# Minibinder design against the RQC P-site tRNA stabilizing factor

The target is the RQC P-site tRNA stabilizing factor from Bacillota.

Target sequence: MRLDKYLKVTRIIKRRTVAKEFTDNGRASINGRVAKSSSDVSIGDVIELHFGEKTMKVKVLNIKETTKKNESEDMYEEI

Starting minibinder: QQQQQQKIIKKIRKLLKRLAKSAKQKAALRKFERMAKKKKVLTWDDVEDVMDDMIEAFRNTEILDLFFELLGLAEQ

Computed backbone of the complex, before any changes:
């Protein structure tokens, strides 16, 4: 699944346009490597998101094409 | 955190006032000002809503960088 779509379906960044610009501006890493909006996300990946000086780290637990809020919260663990 | 939030808001306002020329850009600036004036504590939803308009109206990475910093200070 594309990283920008993963961020949207998980509701980490709810707007696909914002998720795309966020990742394409070099603010996301997968497993320690800077990612693009088109980067593939796999189960077990560690995603880092840089919001200025605040960093959010998530471990990918599942990948589903869902829009339901209660299903999106089971897809990752914030570490 | 509220002091840093207001500092970033002031930077964004200054930049948008300098850059806004078109009707669409001025409308996006007005939406930003309504957000900044109305809420003492900004949420991620507040910031993301304005960011859509900023992406469409300005397409400017300096503006977006400031909004991403603001997003990191907002409440989830």
């Amino acid at each position: 699944m594309r990283l920008d779509k993963y961020l949207k379906v998980t509701r980490i960044i709810k707007r696909r346009t914002v998720a795309k610009e966020f990742t394409d501006n070099g603010r996301a890493s997968i497993n320690g490597r800077v990612a693009k909006s088109s980067s593939d996300v796999s189960i077990g990946d560690v995603i880092e998101l840089h919001f200025g000086e605040k960093t959010m780290k998530v471990k990918v637990l599942n990948i589903k094409e869902t829009t339901k809020k209660n299903e999106s919260e089971d897809m990752y663990e914030e570490i | 955190q509220q002091q840093q939030q207001q500092k970033i808001i002031k930077k964004i306002r200054k930049l948008l006032k300098r850059l806004a020329k078109s009707a669409k850009q001025k409308a996006a600036l007005r939406k930003f000002e309504r957000m900044a004036k109305k809420k003492k504590v900004l949420t991620w939803d507040d910031v993301e809503d304005v960011m859509d308009d900023m992406i469409e109206a300005f397409r400017n990475t300096e503006i977006l960088d400031l909004f991403f910093e603001l997003l990191g200070l907002a409440e989830q």

All structures and changes in binding described here are computed predictions, untested by experiment.

1. Q: What does Asp49Glu, in helix 3 of the binder, do to the starting design? A: The variant ranks about the same, so the starting design remains the current lead. Asp49 lies against the target's Arg15 and forms a salt bridge with it. The longer glutamate keeps the contact without the bridge, which suggests that this ion pair is dispensable.

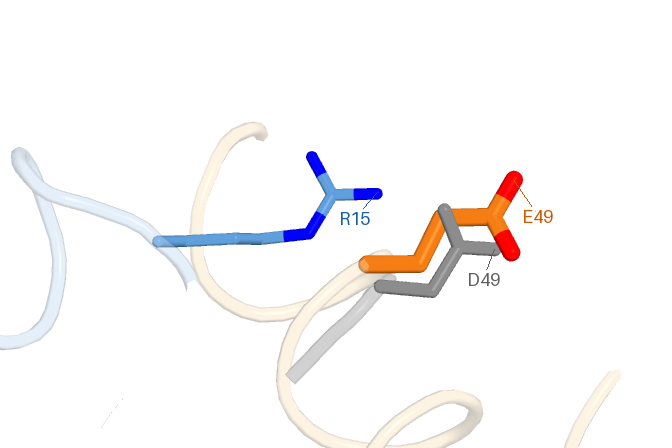
Asp49Glu, with the old side chain in gray, the new one in orange and the target's Arg15 in blue. Only one of the repeated predictions is pictured each time, with dashes for its possible hydrogen bonds; the discussion ignores those that don't recur across predictions.

2. Q: How does Asp65Gly, in the binder's helix 4, fare? A: It comes out level with the current lead and is not kept. Glycine gives up a salt bridge to the target's Arg27, while the binder's Trp44 gains contact with target Ile13. Either the bridge adds little or the new contact offsets its loss.

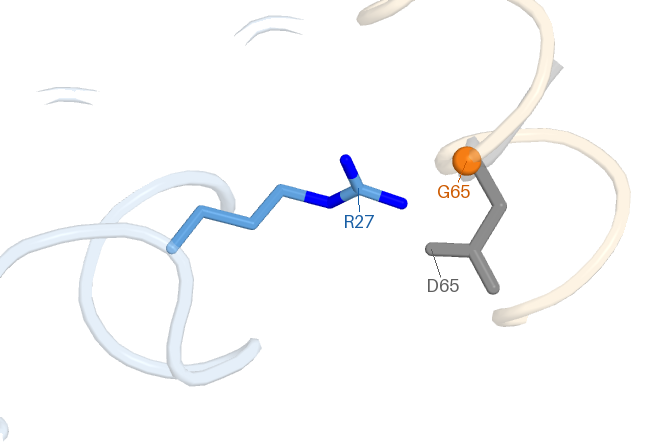
Asp65Gly beside the target's Arg27.

3. Q: What follows from Asp52Glu in helix 3? A: The predicted effect is neutral, and Asp52 stays. Aspartate makes a salt bridge to the target's Arg15 and a hydrogen bond to its Thr17. Glutamate only rests against Arg15, so neither polar link appears essential.

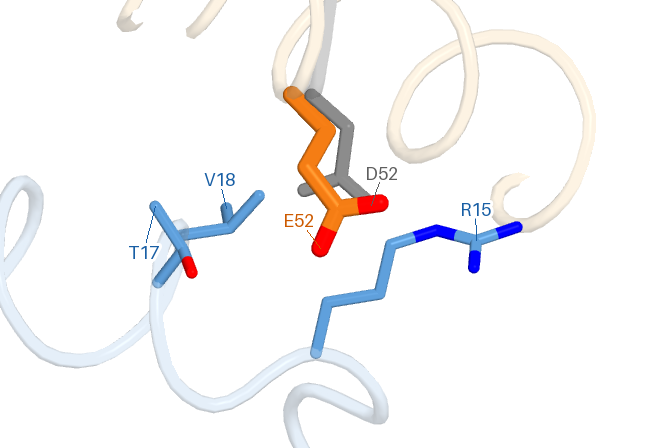
Asp52Glu with target residues Arg15, Thr17 and Val18.

4. Q: Where does Gly72Asp, in helix 4, rank? A: It ranks far worse than the current lead and is dropped. Gly72 just grazes the target's Phe51 and Lys54. The variant cannot be placed reliably on the target, so its contacts offer no explanation. Possibly a charged side chain fits poorly so near the phenylalanine ring.

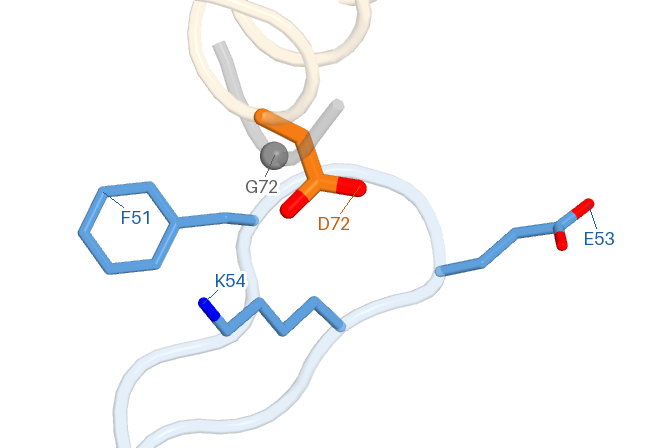
Gly72Asp with the target's Phe51, Glu53 and Lys54.

5. Q: What is the effect of Asp45Tyr in helix 3? A: The prediction hardly moves, and the current lead stands. A salt bridge to the target's Lys14 disappears, and tyrosine only brushes its Arg15. The binder's Trp44 picks up contact with target Ile13, which may compensate.

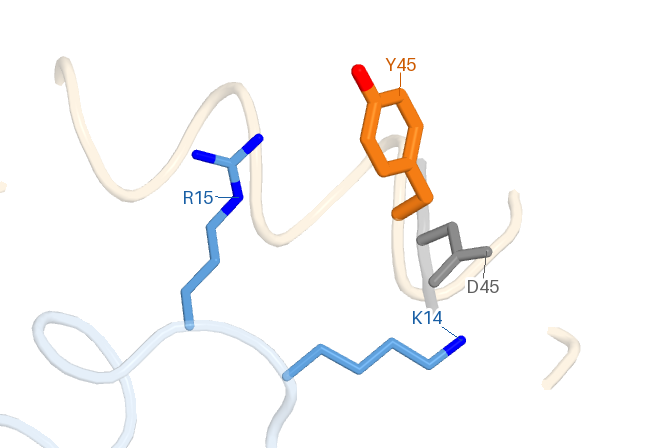
Asp45Tyr near Lys14 and Arg15 of the target.

6. Q: How does Asp49Leu, in helix 3, compare with the current lead? A: It scores below the lead and is set aside. Leucine loses the target's Arg15 and finds no lasting partner. Elsewhere, binder Trp44 leaves target Phe51, binder Glu48 loses its hydrogen bond to the backbone of target Lys14, and binder Asp52 no longer nestles against Arg15. Since glutamate is tolerated, a polar or acidic group here may help seat the whole helix.

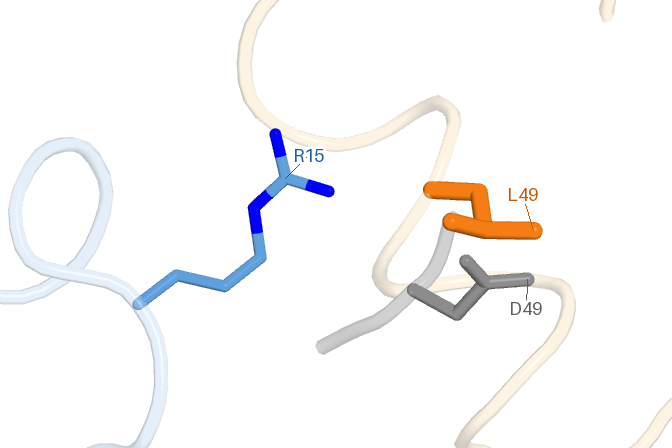
Asp49Leu shown with the target's Arg15.

7. Q: What happens with Glu75Met, near the end of helix 4? A: The variant comes out ahead in the prediction and becomes the current lead. Glu75 has no consistent contact with the target, whereas methionine settles against the target's strand residues Phe51 and Met56. The backbone of binder Glu48 also gains a hydrogen bond to target Arg15. The likely benefit is that a flexible, nonpolar side chain covers a hydrophobic patch that glutamate leaves unused.

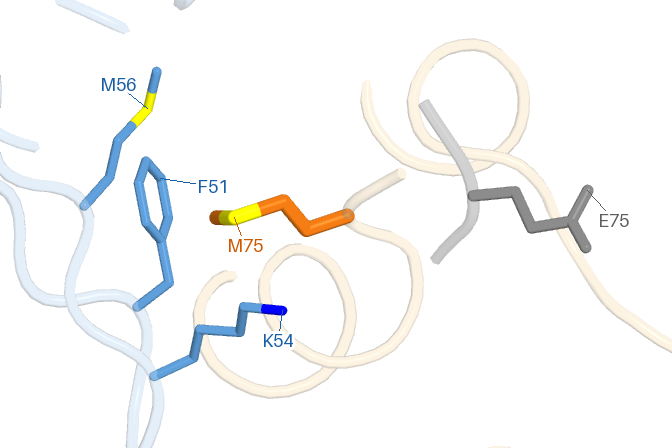
Glu75Met with target Phe51, Lys54 and Met56, the old binder overlaid on the new pose.

8. Q: What does Met51Leu in helix 3 do? A: It ties with the current lead, which keeps Met51. Both side chains touch the target's Val18, so either nonpolar shape seems to serve. The bond from the backbone of binder Glu48 to target Arg15 is lost at no evident cost.

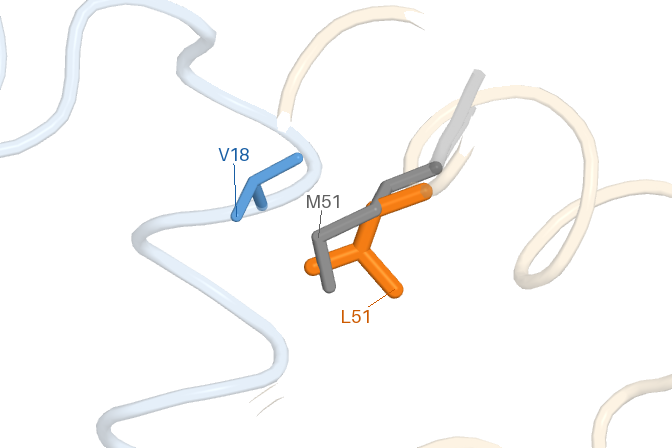
Met51Leu next to the target's Val18.

9. Q: How does the replacement Glu48Asp, in helix 3, turn out? A: The predicted effect is strongly negative, and Glu48 stays. Glutamate lies along the target's Ile13, Lys14 and Arg15 and hydrogen bonds to the backbone of the latter two. Aspartate retains only the Lys14 contact and the bond from its own backbone to Arg15, though binder Trp44 gains contact with target Ile12. The charge is unchanged, so reach is the probable issue: one methylene shorter, the side chain no longer bonds to the loop's backbone.

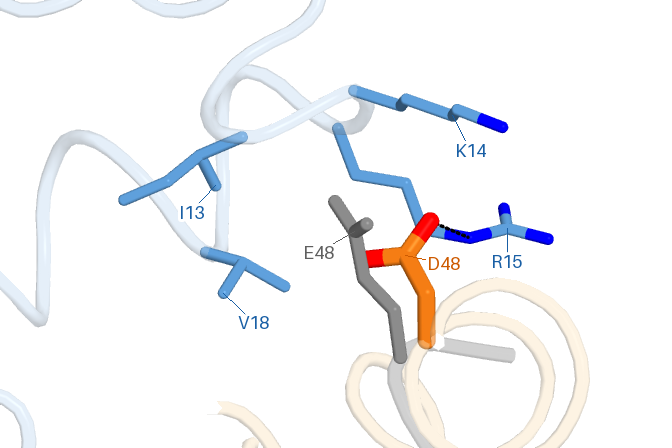
Glu48Asp with target residues Ile13, Lys14, Arg15 and Val18.

10. Q: What about Glu48Phe at the same position? A: It is inferior by the score and is not adopted. The ring meets the target's Ile13 and Val18 but cannot make glutamate's hydrogen bonds to the loop backbone. Nonpolar contact seems to repay only part of that loss, which may be why the setback is smaller than with aspartate.

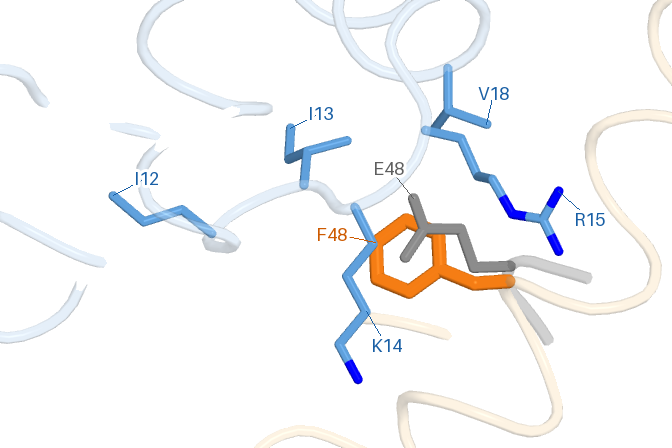
Glu48Phe among the target's Ile12, Ile13, Lys14, Arg15 and Val18.

11. Q: Does Asp52Gln, in helix 3, alter the ranking? A: Not appreciably, and the current lead is retained. Glutamine stays against the target's Arg15 but cannot form aspartate's salt bridge, and the backbone of binder Glu48 loses its bond to that arginine. A negative charge at binder position 52 thus looks optional.

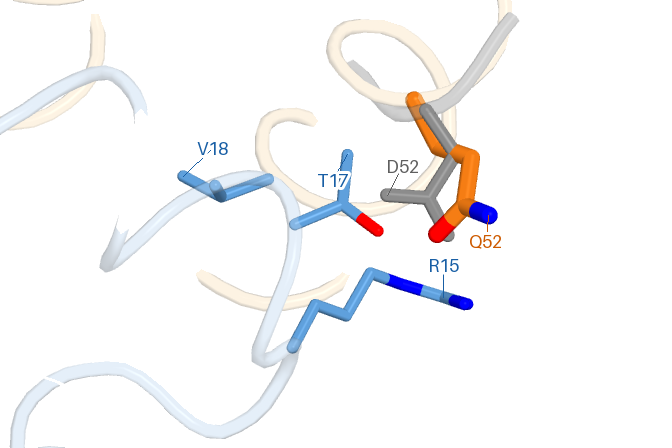
Asp52Gln beside Arg15, Thr17 and Val18 of the target.

12. Q: What comes of Glu69Arg in helix 4? A: The variant scores on a par with the current lead and is not carried forward. Glu69 touches the target's Gly52, while arginine only skims that residue and the neighbouring Phe51. The bond from the backbone of binder Glu48 to target Arg15 is again absent. Tolerance of a charge reversal suggests a peripheral position.

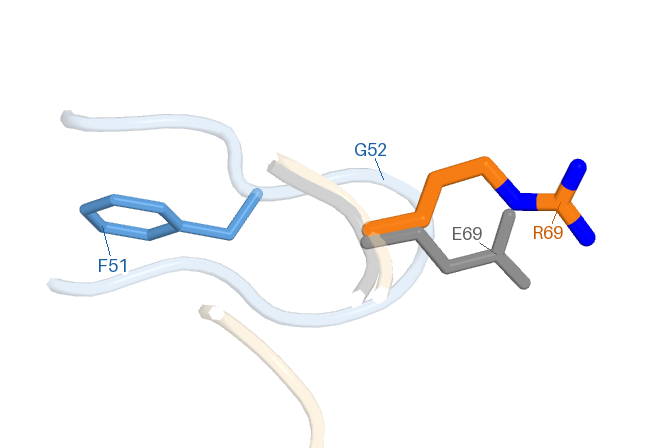
Glu69Arg with the target's Phe51 and Gly52.

13. Q: How does Trp44Gln, in helix 3, fare? A: It ranks better and becomes the current lead, which now carries both Gln44 and Met75. Tryptophan leans on the target's Phe51, whereas glutamine hydrogen bonds to the backbone of target Ile12 and lies against Lys14. Binder Met75 also reaches Ile12 and binder Asp49 regains close contact with target Arg15, although the backbone of binder Glu48 loses its bond to that arginine. A smaller, polar residue may let the binder fit the loop more closely.

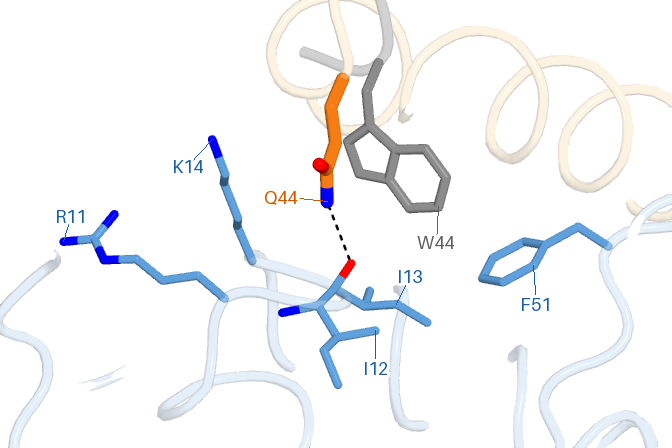
Trp44Gln with target residues Arg11, Ile12, Ile13, Lys14 and Phe51.

14. Q: What does Asp52Glu do in helix 3 of this lead? A: It makes no clear difference, so Asp52 remains. Glutamate keeps the salt bridge to target Arg15 and touches target Thr17 without aspartate's hydrogen bond. Binder Asp49 and Ile55 lose close contact with target Arg15 and Val18, respectively, while binder Glu69 is no longer near the like charge of target Glu53. These small shifts may cancel.

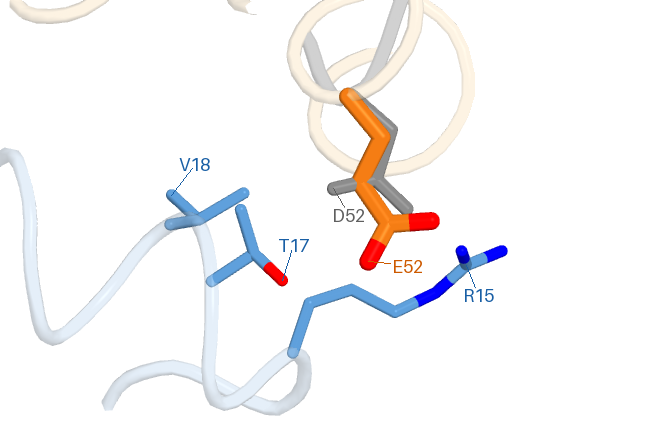
Asp52Glu alongside the target's Arg15, Thr17 and Val18.

15. Q: Where does Phe68Tyr, in helix 4, place? A: It comes out behind in the prediction and is discarded. Phe68 sits against the target's Glu21, Phe22 and Arg27. Tyrosine adds a hydrogen bond to the backbone of Phe22 but loses the Glu21 contact. The new bond may not repay the cost of shifting the ring or stripping water from the hydroxyl.

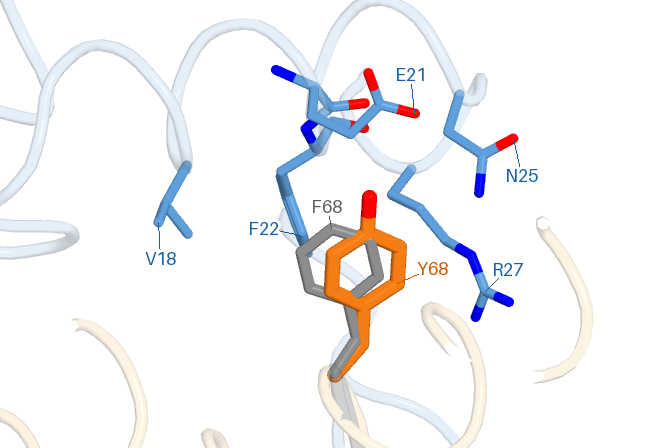
Phe68Tyr with target Val18, Glu21, Phe22, Asn25 and Arg27.

16. Q: What is the result of Gln44Asp in helix 3? A: The two designs rank roughly alike, and Gln44 is kept. Aspartate trades the hydrogen bond to the backbone of target Ile12 for a salt bridge with target Lys14. These appear to be comparable ways of engaging the loop.

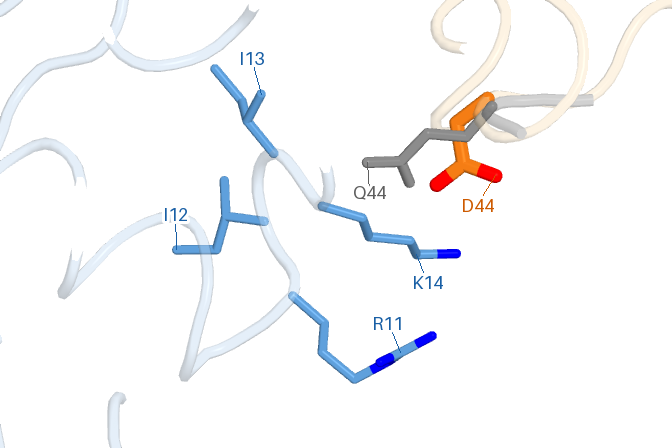
Gln44Asp near the target's Arg11, Ile12, Ile13 and Lys14.

17. Q: How does Asp49Glu, in helix 3, perform in the current lead? A: The ranking is essentially unchanged, and the replacement is passed over. As before, glutamate touches target Arg15 without aspartate's salt bridge, and here binder Ile55 also slips off target Val18. Either acid seems adequate beside this arginine.

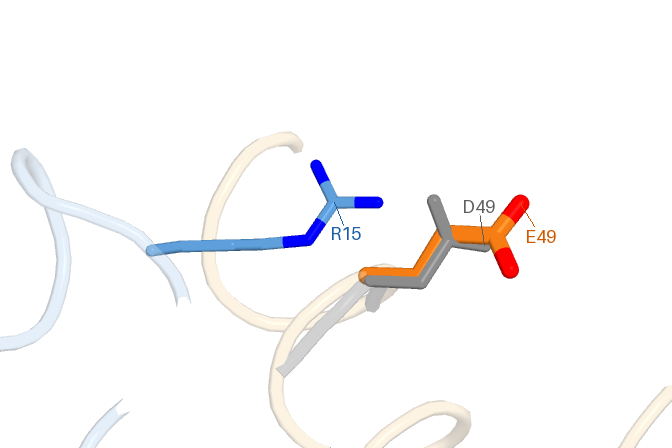
Asp49Glu next to Arg15 of the target.

18. Q: What follows from Gln44Arg in helix 3? A: The predicted effect is negative, so Gln44 stays. Arginine hydrogen bonds to the target backbone at Arg11 instead of Ile12, and brings its positive charge close to target Lys14. Binder Glu48 also loses contact with target Val18. Repulsion is a plausible cause, given that neutral glutamine and acidic aspartate both do better.

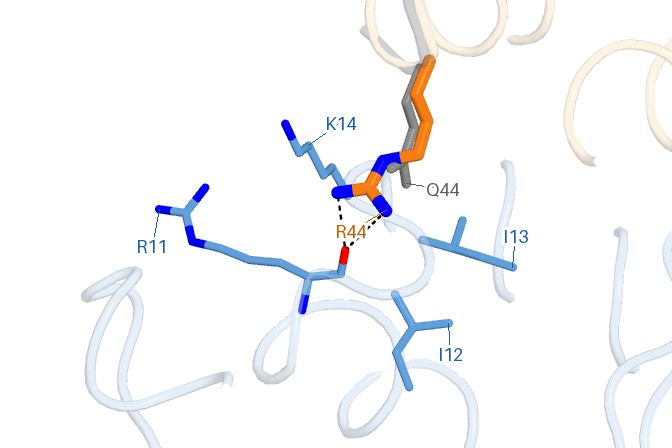
Gln44Arg with Arg11, Ile12, Ile13 and Lys14 of the target.

19. Q: How does Met51Leu, in helix 3, compare with the current lead? A: It comes out about even and is not taken up. Leucine preserves methionine's contact with the target's Val18, while binder Ile55 loses its own. This again suggests some freedom in the nonpolar shape that covers the valine.

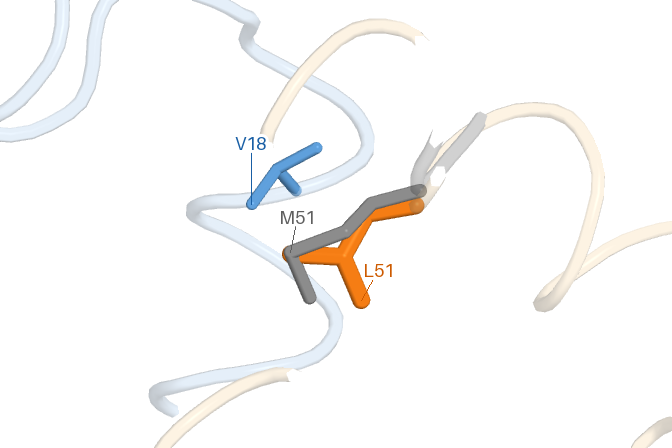
Met51Leu shown with target Val18.

The best design overall combines Trp44Gln and Glu75Met, and it ranks far better than the starting design in the prediction.

Final minibinder: QQQQQQKIIKKIRKLLKRLAKSAKQKAALRKFERMAKKKKVLTQDDVEDVMDDMIEAFRNTEILDLFFELLGLAMQ

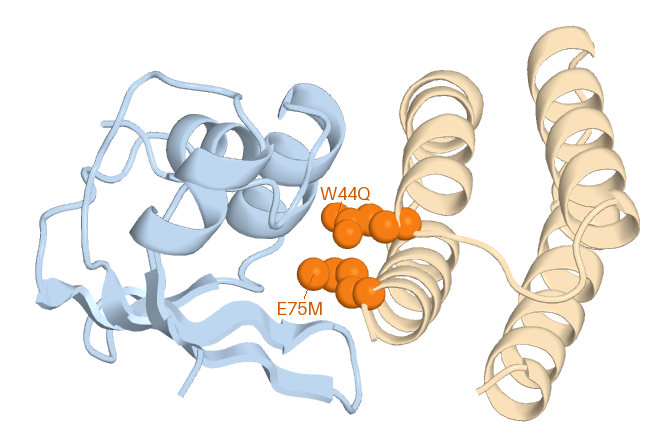
The final complex, with the target pale blue, the binder pale orange and the side chains from Trp44Gln and Glu75Met as orange spheres.

The predictions favor a binder whose helix 3 meets the target's basic loop, Arg11 to Arg15, with polar and acidic side chains. Binder Glu48 is central, apparently because it has both the reach and the chemistry to hydrogen bond to the loop backbone. Binder position 44 does best with glutamine or aspartate, position 49 accepts either acid, and position 52 accepts either acid or glutamine. The salt bridges from binder positions 45, 49, 52 and 65 can each be lost singly with little change in predicted binding.

Beside the loop, the predictions favor nonpolar contact. The binder's Met75 covers target Ile12 and Phe51, its Phe68 sits against target Glu21, Phe22 and Arg27, and methionine or leucine at its position 51 meets target Val18. The binder replacements to avoid are, above all, aspartate in place of Glu48 or Gly72. The predictions also disfavor phenylalanine at 48, leucine at 49, tyrosine at 68, and arginine or tryptophan at 44.